# Side-chain swaps in a minibinder against a DUF6966 protein

Target, the DUF6966 domain-containing protein from Cnuibacter physcomitrellae: METAQEFAETCRVLSQHLAENGRADWAATFERLADRAEEADGPDRVREVASDALALYGGMGSFADLVLLASSSGSREPDERLDRLRSALHRSAVALR

Starting minibinder, 71 residues: MRELFPKILRKLIEYFERNYPGDYRRVKRNFDVILRYLDEVDDISEEDLLYYRRRIYRRYRKYVREVLRDL

Modelled complex:
Amino acid sequence: METAQEFAETCRVLSQHLAENGRADWAATFERLADRAEEADGPDRVREVASDALALYGGMGSFADLVLLASSSGSREPDERLDRLRSALHRSAVALR
Amino acid sequence: MRELFPKILRKLIEYFERNYPGDYRRVKRNFDVILRYLDEVDDISEEDLLYYRRRIYRRYRKYVREVLRDL
């Protein structure tokens, strides 16, 4: 219950960070995952959303590899925050799957 | 010496174009972001350079080994 809500909140924080740093395409993906998690009507739907989120981390050039550098001031801080958010979402999704 | 990391990034892009065409465009997109930063910023902090280099070398370790042999 609280874990699915935490997952959705993390998706929305991540979405906002991505949008602010020039990745509206990725931001839309995490908005949709957050909506699905909030609308889920049982644990099977929650596991499905979590599994879909984890699938984004696979493969070279995937979400796991994303860098924001040129979309911001040239500071690494947006990428360090992305790393923290990416790790938090991964942990939450693993817990829900 | 200062230029080794950009050379490795360009070689990795070529390597993925030849060997992993399904991943190539996503990999190139991410590396081009870093290459542009490296080209446009005159006073790159050592910490920023090490941050991106460590991420790439850790994630792409076996491919970095391949392209280093060719240098």
């Amino acid at each position: 219950m609280e874990t699915a809500q935490e997952f959705a909140e993390t998706c929305r924080v991540l979405s906002q960070h991505l949008a602010e740093n020039g990745r509206a395409d990725w931001a839309a993906t995490f908005e949709r995952l957050a909506d699905r998690a909030e609308e889920a009507d049982g644990p099977d739907r929650v596991r499905e959303v979590a599994s879909d989120a984890l699938a984004l981390y696979g493969g070279m050039g995937s979400f796991a590899d994303l860098v924001l550098l040129a979309s911001s001031s040239g500071s690494r801080e947006p990428d360090e925050r992305l790393d923290r958010l990416r790790s938090a979402l991964h942990r939450s999704a693993v817990a829900l799957r | 010496m200062r230029e080794l990391f950009p050379k490795i990034l360009r070689k990795l892009i070529e390597y993925f174009e030849r060997n992993y065409p399904g991943d190539y465009r996503r990999v190139k997109r991410n590396f081009d972001v870093i290459l542009r930063y490296l080209d446009e910023v005159d006073d790159i902090s050592e910490e920023d350079l090490l941050y991106y280099r460590r991420r790439i070398y850790r994630r792409y370790r076996k491919y970095v080994r391949e392209v280093l042999r060719d240098l």

The site ran from the target's Met60 loop, past Asp65 and the hydrophobic Leu66, Val67 and Leu69, to a charged helix bearing Arg76, Asp79, Glu80, Asp83 and Arg86. The binder met it mainly through its second and third helices. All structures and outcomes described here were computational predictions, evaluated at the interface, and none was measured.

## The Met60 loop, Val67 and the charged helix

The F16Y/I34F design's affinity was estimated to be lower than that of the starting binder. Tyr16 lay against the target's Met60 as Phe16 had, and the larger Phe34 reached target Leu69 as well as Val67. However, the binder's Val33 and Tyr63 lost contacts and Asn30 changed hydrogen-bond partners, suggesting that the added bulk disturbed the neighbouring fit.

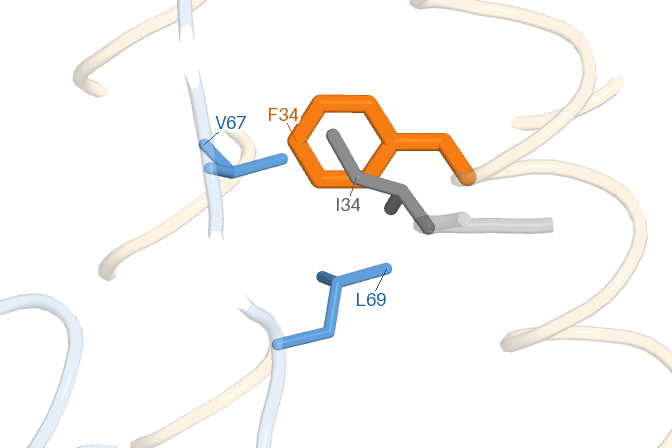
I34F beside Val67 and Leu69, with the old side chain in gray, the new one in orange and target residues in blue. Here and below, any dashes link polar atoms that lie close in one sampled model; the discussion ignores those that don't recur across predictions.

The E47T/D48E design showed poorer predicted binding than the start. Glu47 and Asp48, on the third helix, had both formed salt bridges with the target's Arg76. Thr47 only grazed that arginine, and the longer Glu48 touched it without forming a bridge, despite keeping the charge.

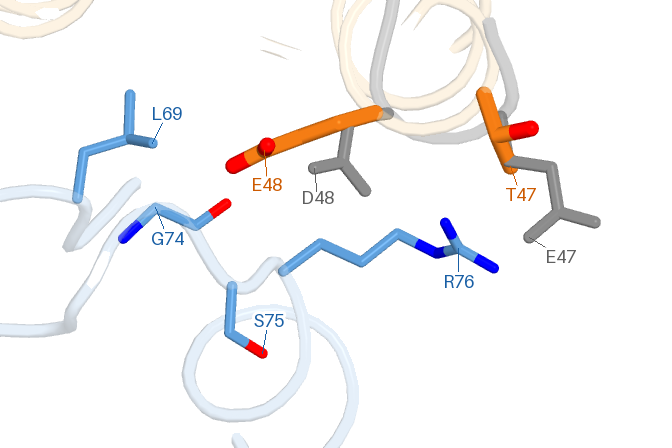
E47T and D48E near the target's Gly74, Ser75 and Arg76.

Swapping in D48S and Y51R was predicted to weaken the starting binder. Ser48 traded the salt bridge to target Arg76 for a hydrogen bond to the Ala70 backbone. Tyr51 had lain across the target's Arg76, Asp79 and Glu80; Arg51 paired with Asp79 but sat close to Arg76, where like charges may have repelled.

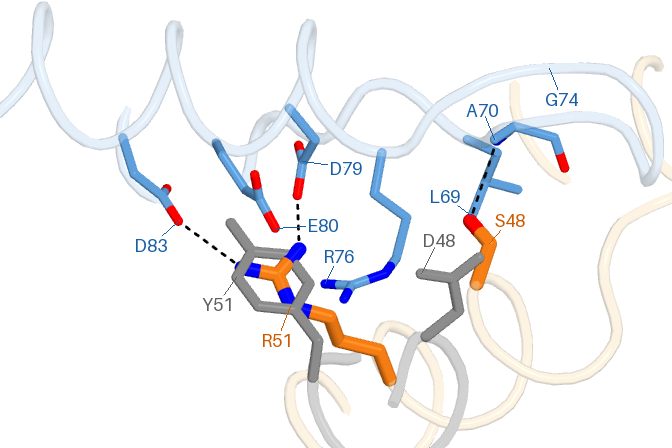
D48S and Y51R with target residues including Ala70, Arg76 and Asp79.

The affinity of R26H/R55Y was estimated to be far below that of the start. The binder's Arg26 had hydrogen-bonded to the backbone of target Met60, and Arg55 had paired with target Asp83. Neither replacement has arginine's flexible, charged arm, but the complex could not be modelled reliably, so the new contacts were unknown.

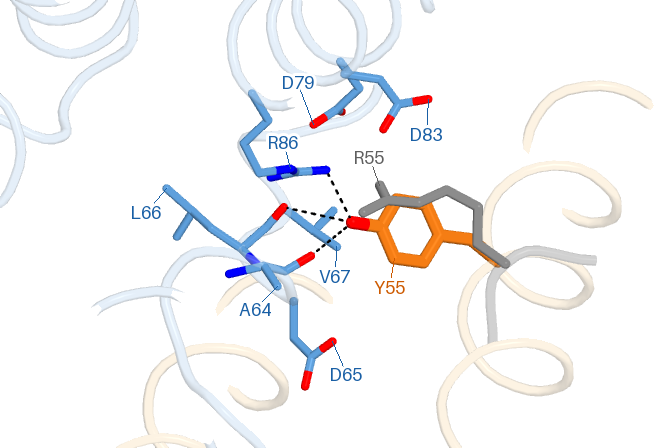
R55Y among target residues including Asp79, Asp83 and Arg86.

The V27Y/Y51K design showed much poorer predicted binding, with no dependable placement on the target. Val27, on the second helix, had touched target Met60. Crowding there, or the loss of the Tyr51 ring beside target Arg76, could have been responsible.

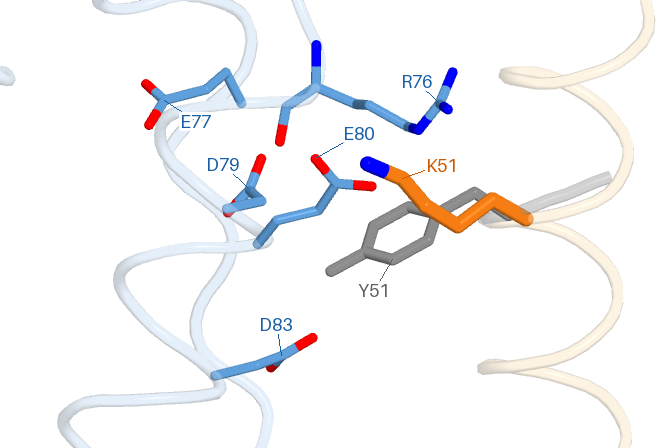
Y51K laid onto the earlier design's pose, near the target's Arg76, Asp79 and Glu80.

Swapping in R59Q alone was predicted to leave a far weaker binder. From the third helix, Arg59 had hydrogen-bonded to the target's Gly59 backbone, rested against Met60 and formed a salt bridge with Asp65. The variant's binding mode was uncertain, but a shorter, neutral glutamine probably could not fill all these roles. The start remained the best design so far.

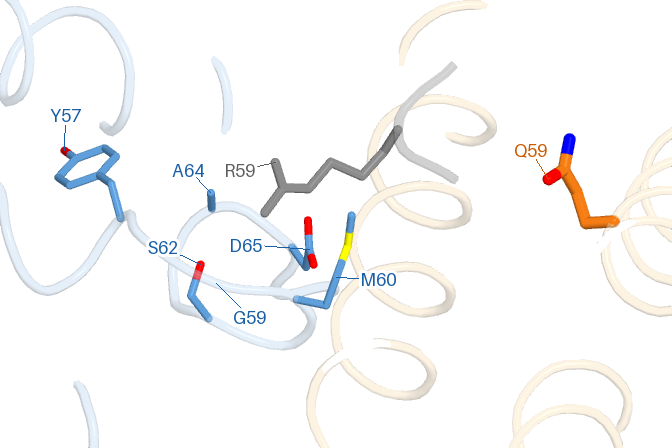
R59Q laid onto the earlier design's pose, with the target's Gly59, Met60 and Asp65.

## The Asp65 to Val67 stretch and its flanks

The V33K/E47K design's affinity was estimated to be higher than that of the start, and both swaps were carried forward. Val33 had touched the target's Val67 and Leu69; Lys33 kept Val67 and came near the like-charged Arg23. Lys47 leaned against target Arg76, where Glu47 had made a salt bridge. These contacts did not explain the gain.

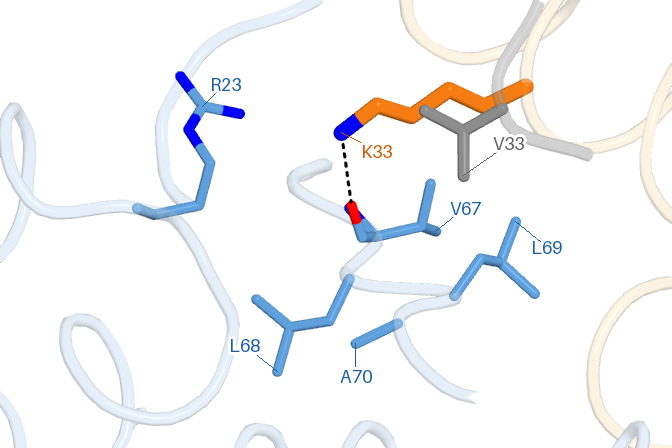
V33K near the target's Arg23, Val67 and Leu69.

The N30Q/R55L design showed much poorer predicted binding than the best design so far. Gln30 hydrogen-bonded to the target backbone at Val67, whereas Asn30 had done so at Asp65. Arg55 had by now engaged the target's Asp79, Asp83 and Leu66 backbone, while Leu55 merely brushed Val67. Removing a positive charge between these acids was plausibly costly, even though the binder's Arg58 picked up Asp83.

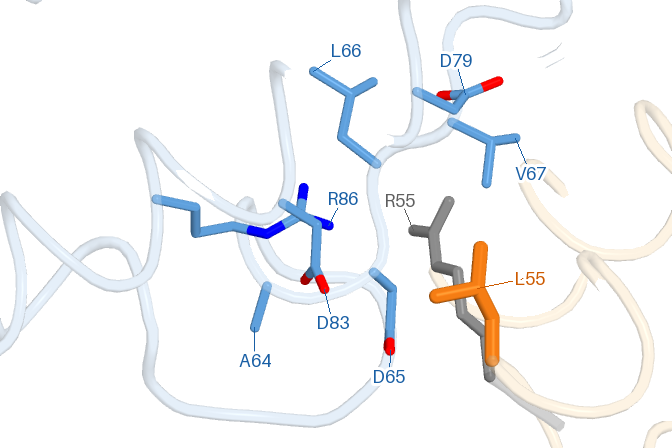
R55L with the target's Leu66, Val67, Asp79 and Asp83.

Swapping in D23E and N30Q was predicted to weaken binding. In a binder loop, Glu23 kept the contact with target Met60 and added a hydrogen bond to its backbone. Gln30 touched target Leu66 but lost the bond to Asp65. The binder's Arg55 also let go of Asp79 and Leu66, which may have outweighed the additions.

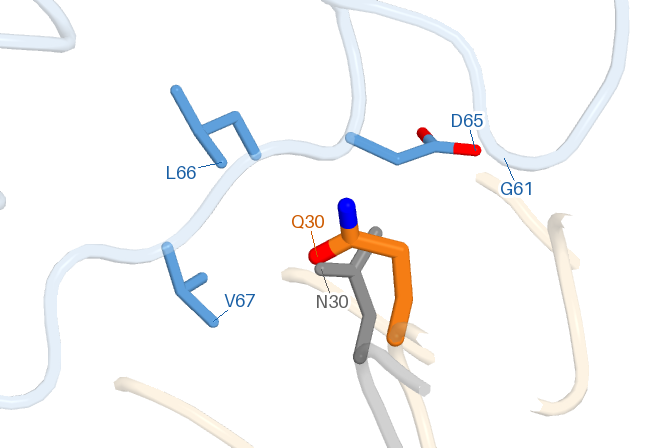
N30Q beside the target's Asp65, Leu66 and Val67.

The affinity of S45W/Y60F was estimated to be far lower than that of the best design so far, and no trustworthy complex emerged. The loop residue Ser45 had scarcely reached target Arg76, while Tyr60 had touched target Met60 and hydrogen-bonded to Asp65. Phenylalanine lacks the hydroxyl for that bond, although the bulky tryptophan could also have interfered.

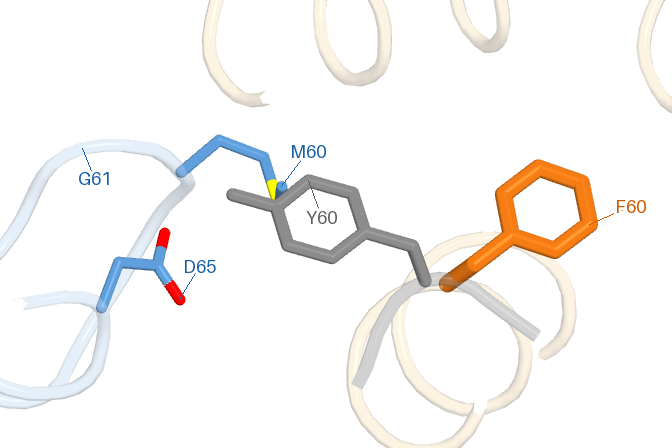
Y60F near the target's Met60, Gly61 and Asp65.

The Y60H design showed poorer predicted binding. His60 made only glancing contact with target Asp65, losing both the hydrogen bond and the contact with Met60. This single swap suggested that a polar ring was not enough without tyrosine's reach.

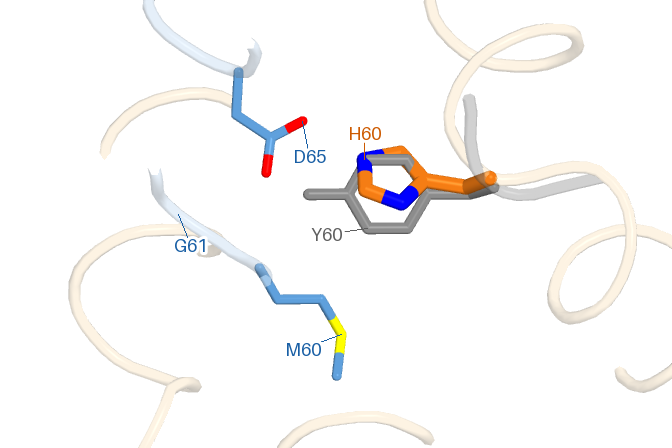
Y60H with the target's Met60, Gly61 and Asp65.

Swapping in N30Q and Y51F was predicted to give a stronger binder, and both were kept. Gln30 spread along the target's Asp65, Leu66 and Val67, shifting the backbone hydrogen bond from Asp65 to Val67. Phe51 gave up tyrosine's hydrogen bonds but lay across target Arg76, Asp79, Glu80 and Asp83, whose side-chain carbons can support a ring. N30Q had also appeared in losing designs, so any benefit from it could be offset by the accompanying swap.

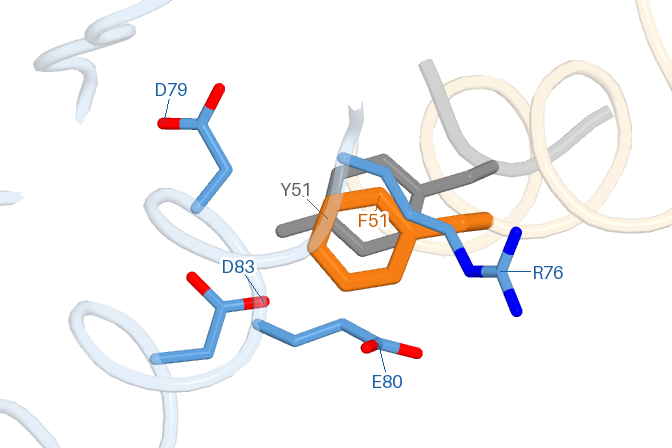
Y51F against the target's Arg76, Asp79, Glu80 and Asp83.

The R26W/F51L design's affinity was estimated to be far below that of this new best, and its position on the target was unresolved. The swaps removed the arginine bonded to the target's Met60 backbone and the ring covering the charged helix. Either loss could have mattered.

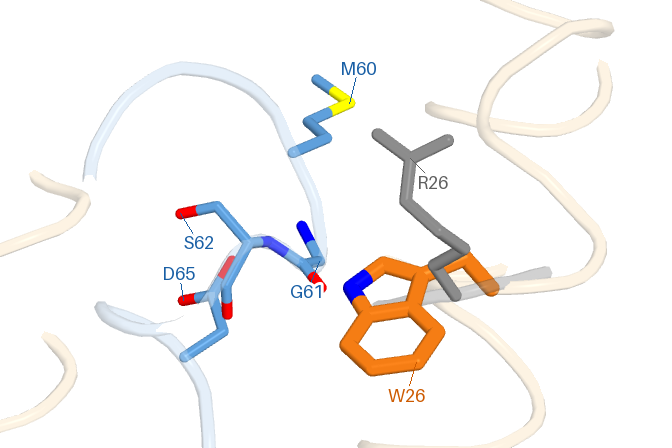
R26W laid onto the earlier design's pose, beside the target's Met60 and Gly61.

The F51N/Y60R design showed much poorer predicted binding, again without a reliable complex. The small, polar Asn51 was unlikely to cover the target helix as Phe51 had. Arg60 could in principle have replaced the hydrogen bond to target Asp65 with a salt bridge, but it did not rescue the design.

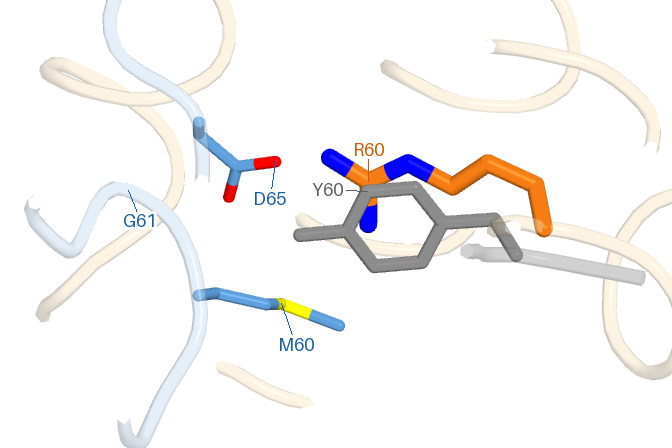
Y60R laid onto the earlier design's pose, near the target's Met60 and Asp65.

## The binder's third helix and its neighbours

Swapping in I44V was predicted to strengthen binding, and this became the best design so far. Position 44 sat in the loop before the third helix, and neither residue made lasting contact with the target. The smaller side chain may have helped the loop settle, but the contacts offered no explanation.

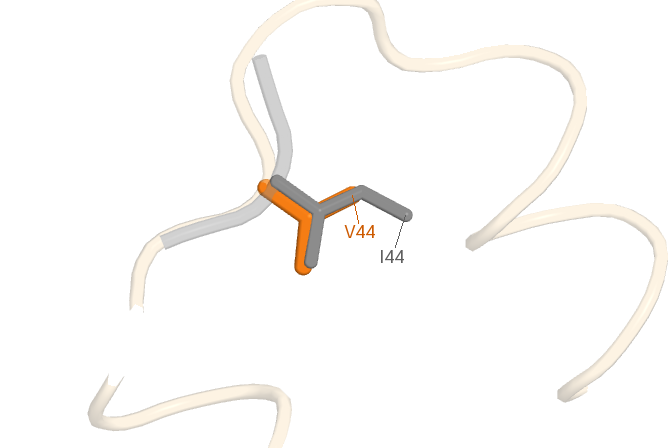
I44V in the binder, with no target residue close enough to be drawn.

The affinity of F51Y/R55K was estimated to be far lower than that of the best design so far. Tyr51 regained its hydrogen bonds to the target's Asp83 and Asp79 backbone. Lys55 kept the salt bridge to Asp83 but lost Asp79 and the Leu66 backbone, suggesting that a single amine could not span the partners of arginine's broad head group.

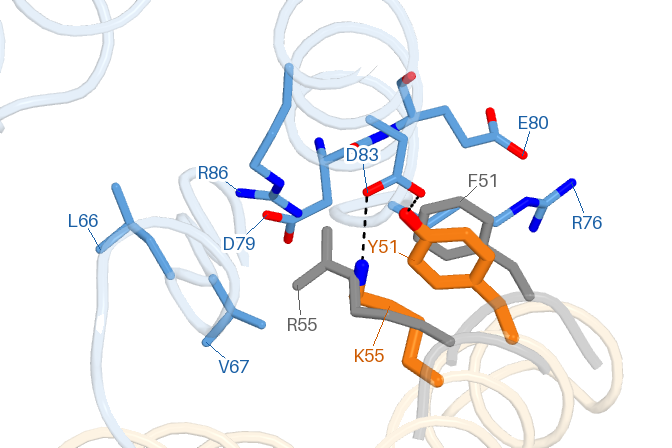
F51Y and R55K with target residues including Leu66, Asp79 and Asp83.

The Q30E/D48Q design showed much poorer predicted binding and could not be placed with confidence. Glu30 would have put a negative charge where Gln30 had touched target Asp65, and the neutral Gln48 could not keep the salt bridge to target Arg76. Both were plausible causes.

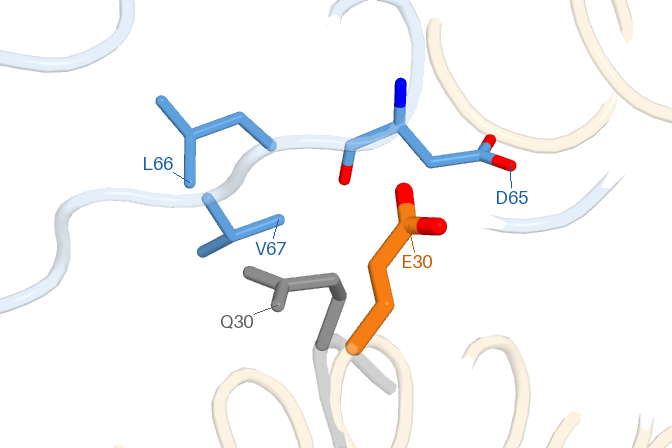
Q30E laid onto the earlier design's pose, beside the target's Asp65, Leu66 and Val67.

Swapping in K47E and D48E was predicted to leave a far weaker binder. Glu47 recovered its salt bridge to target Arg76, but Glu48 lost the one Asp48 had made, and the binder's Arg55 parted from target Asp79. A bridge from position 47 apparently did not substitute for one from position 48.

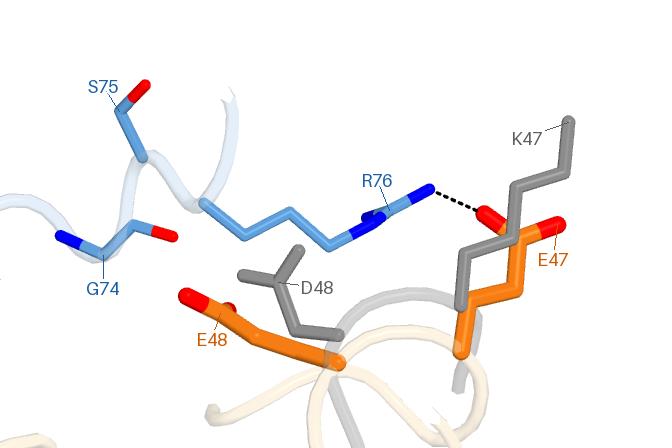
K47E and D48E near the target's Gly74, Ser75 and Arg76.

The F51Y/Y60M design's affinity was estimated to be far lower than that of the best design so far. Tyr51 again restored its hydrogen bonds, but the binder's new methionine made no consistent contact where Tyr60 had held target Asp65. Gln30 also lost its packing against the target's Leu66 and Val67, so the middle of the interface may have loosened.

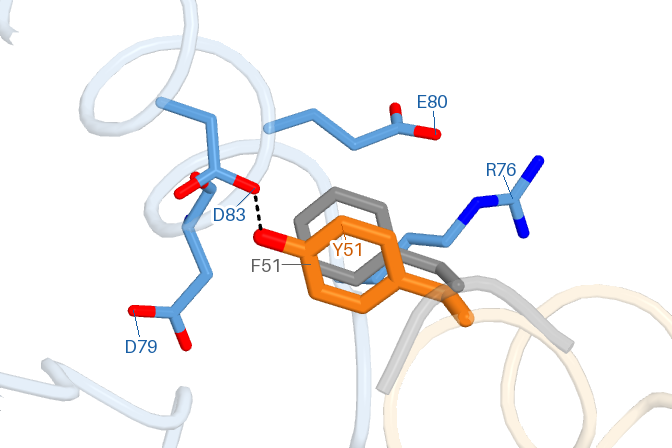
F51Y with the target's Arg76, Asp79, Glu80 and Asp83.

## The interface as a whole

The best design overall carried N30Q, V33K, I44V, E47K and Y51F. It was predicted to bind far better than the start, with a confidently modelled interface.

Final sequence: MRELFPKILRKLIEYFERNYPGDYRRVKRQFDKILRYLDEVDDVSEKDLLFYRRRIYRRYRKYVREVLRDL

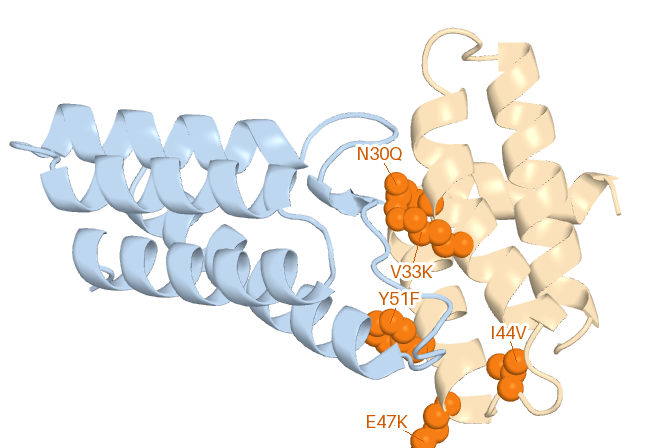
The final complex, with the target in pale blue, the binder in pale orange and the side chains that differ from the start as orange spheres.

Around the target's Met60, the predictions favored a binder that surrounded the side chain with Phe16, Tyr20, Asp23 and Val27 and bonded to its backbone through Arg26. Target Asp65 was best served by a long cation at binder position 59 and a tyrosine at 60, both supported by single swaps. The stretch from target Leu66 to Leu69 was met by a neutral amide, Gln30, along with Lys33, Ile34 and Tyr37.

On the target's charged helix, the favored binder had a short acid at 48 for Arg76, phenylalanine at 51, and arginine at 55 spanning Asp79 and Asp83, although these preferences came from paired swaps. Tyr52 also bonded to Asp79 but was never varied. Val44 and the Lys33/Lys47 pair were favored for reasons the contacts did not reveal.

The predictions argued against replacing the binder's Arg26, Arg55, Arg59 or Tyr60, removing the ring at 51, lengthening or neutralizing Asp48, and placing an acid at 30. Extra hydrogen bonds and salt bridges were poor guides on their own, especially when they came at the expense of existing contacts with the target's aspartates.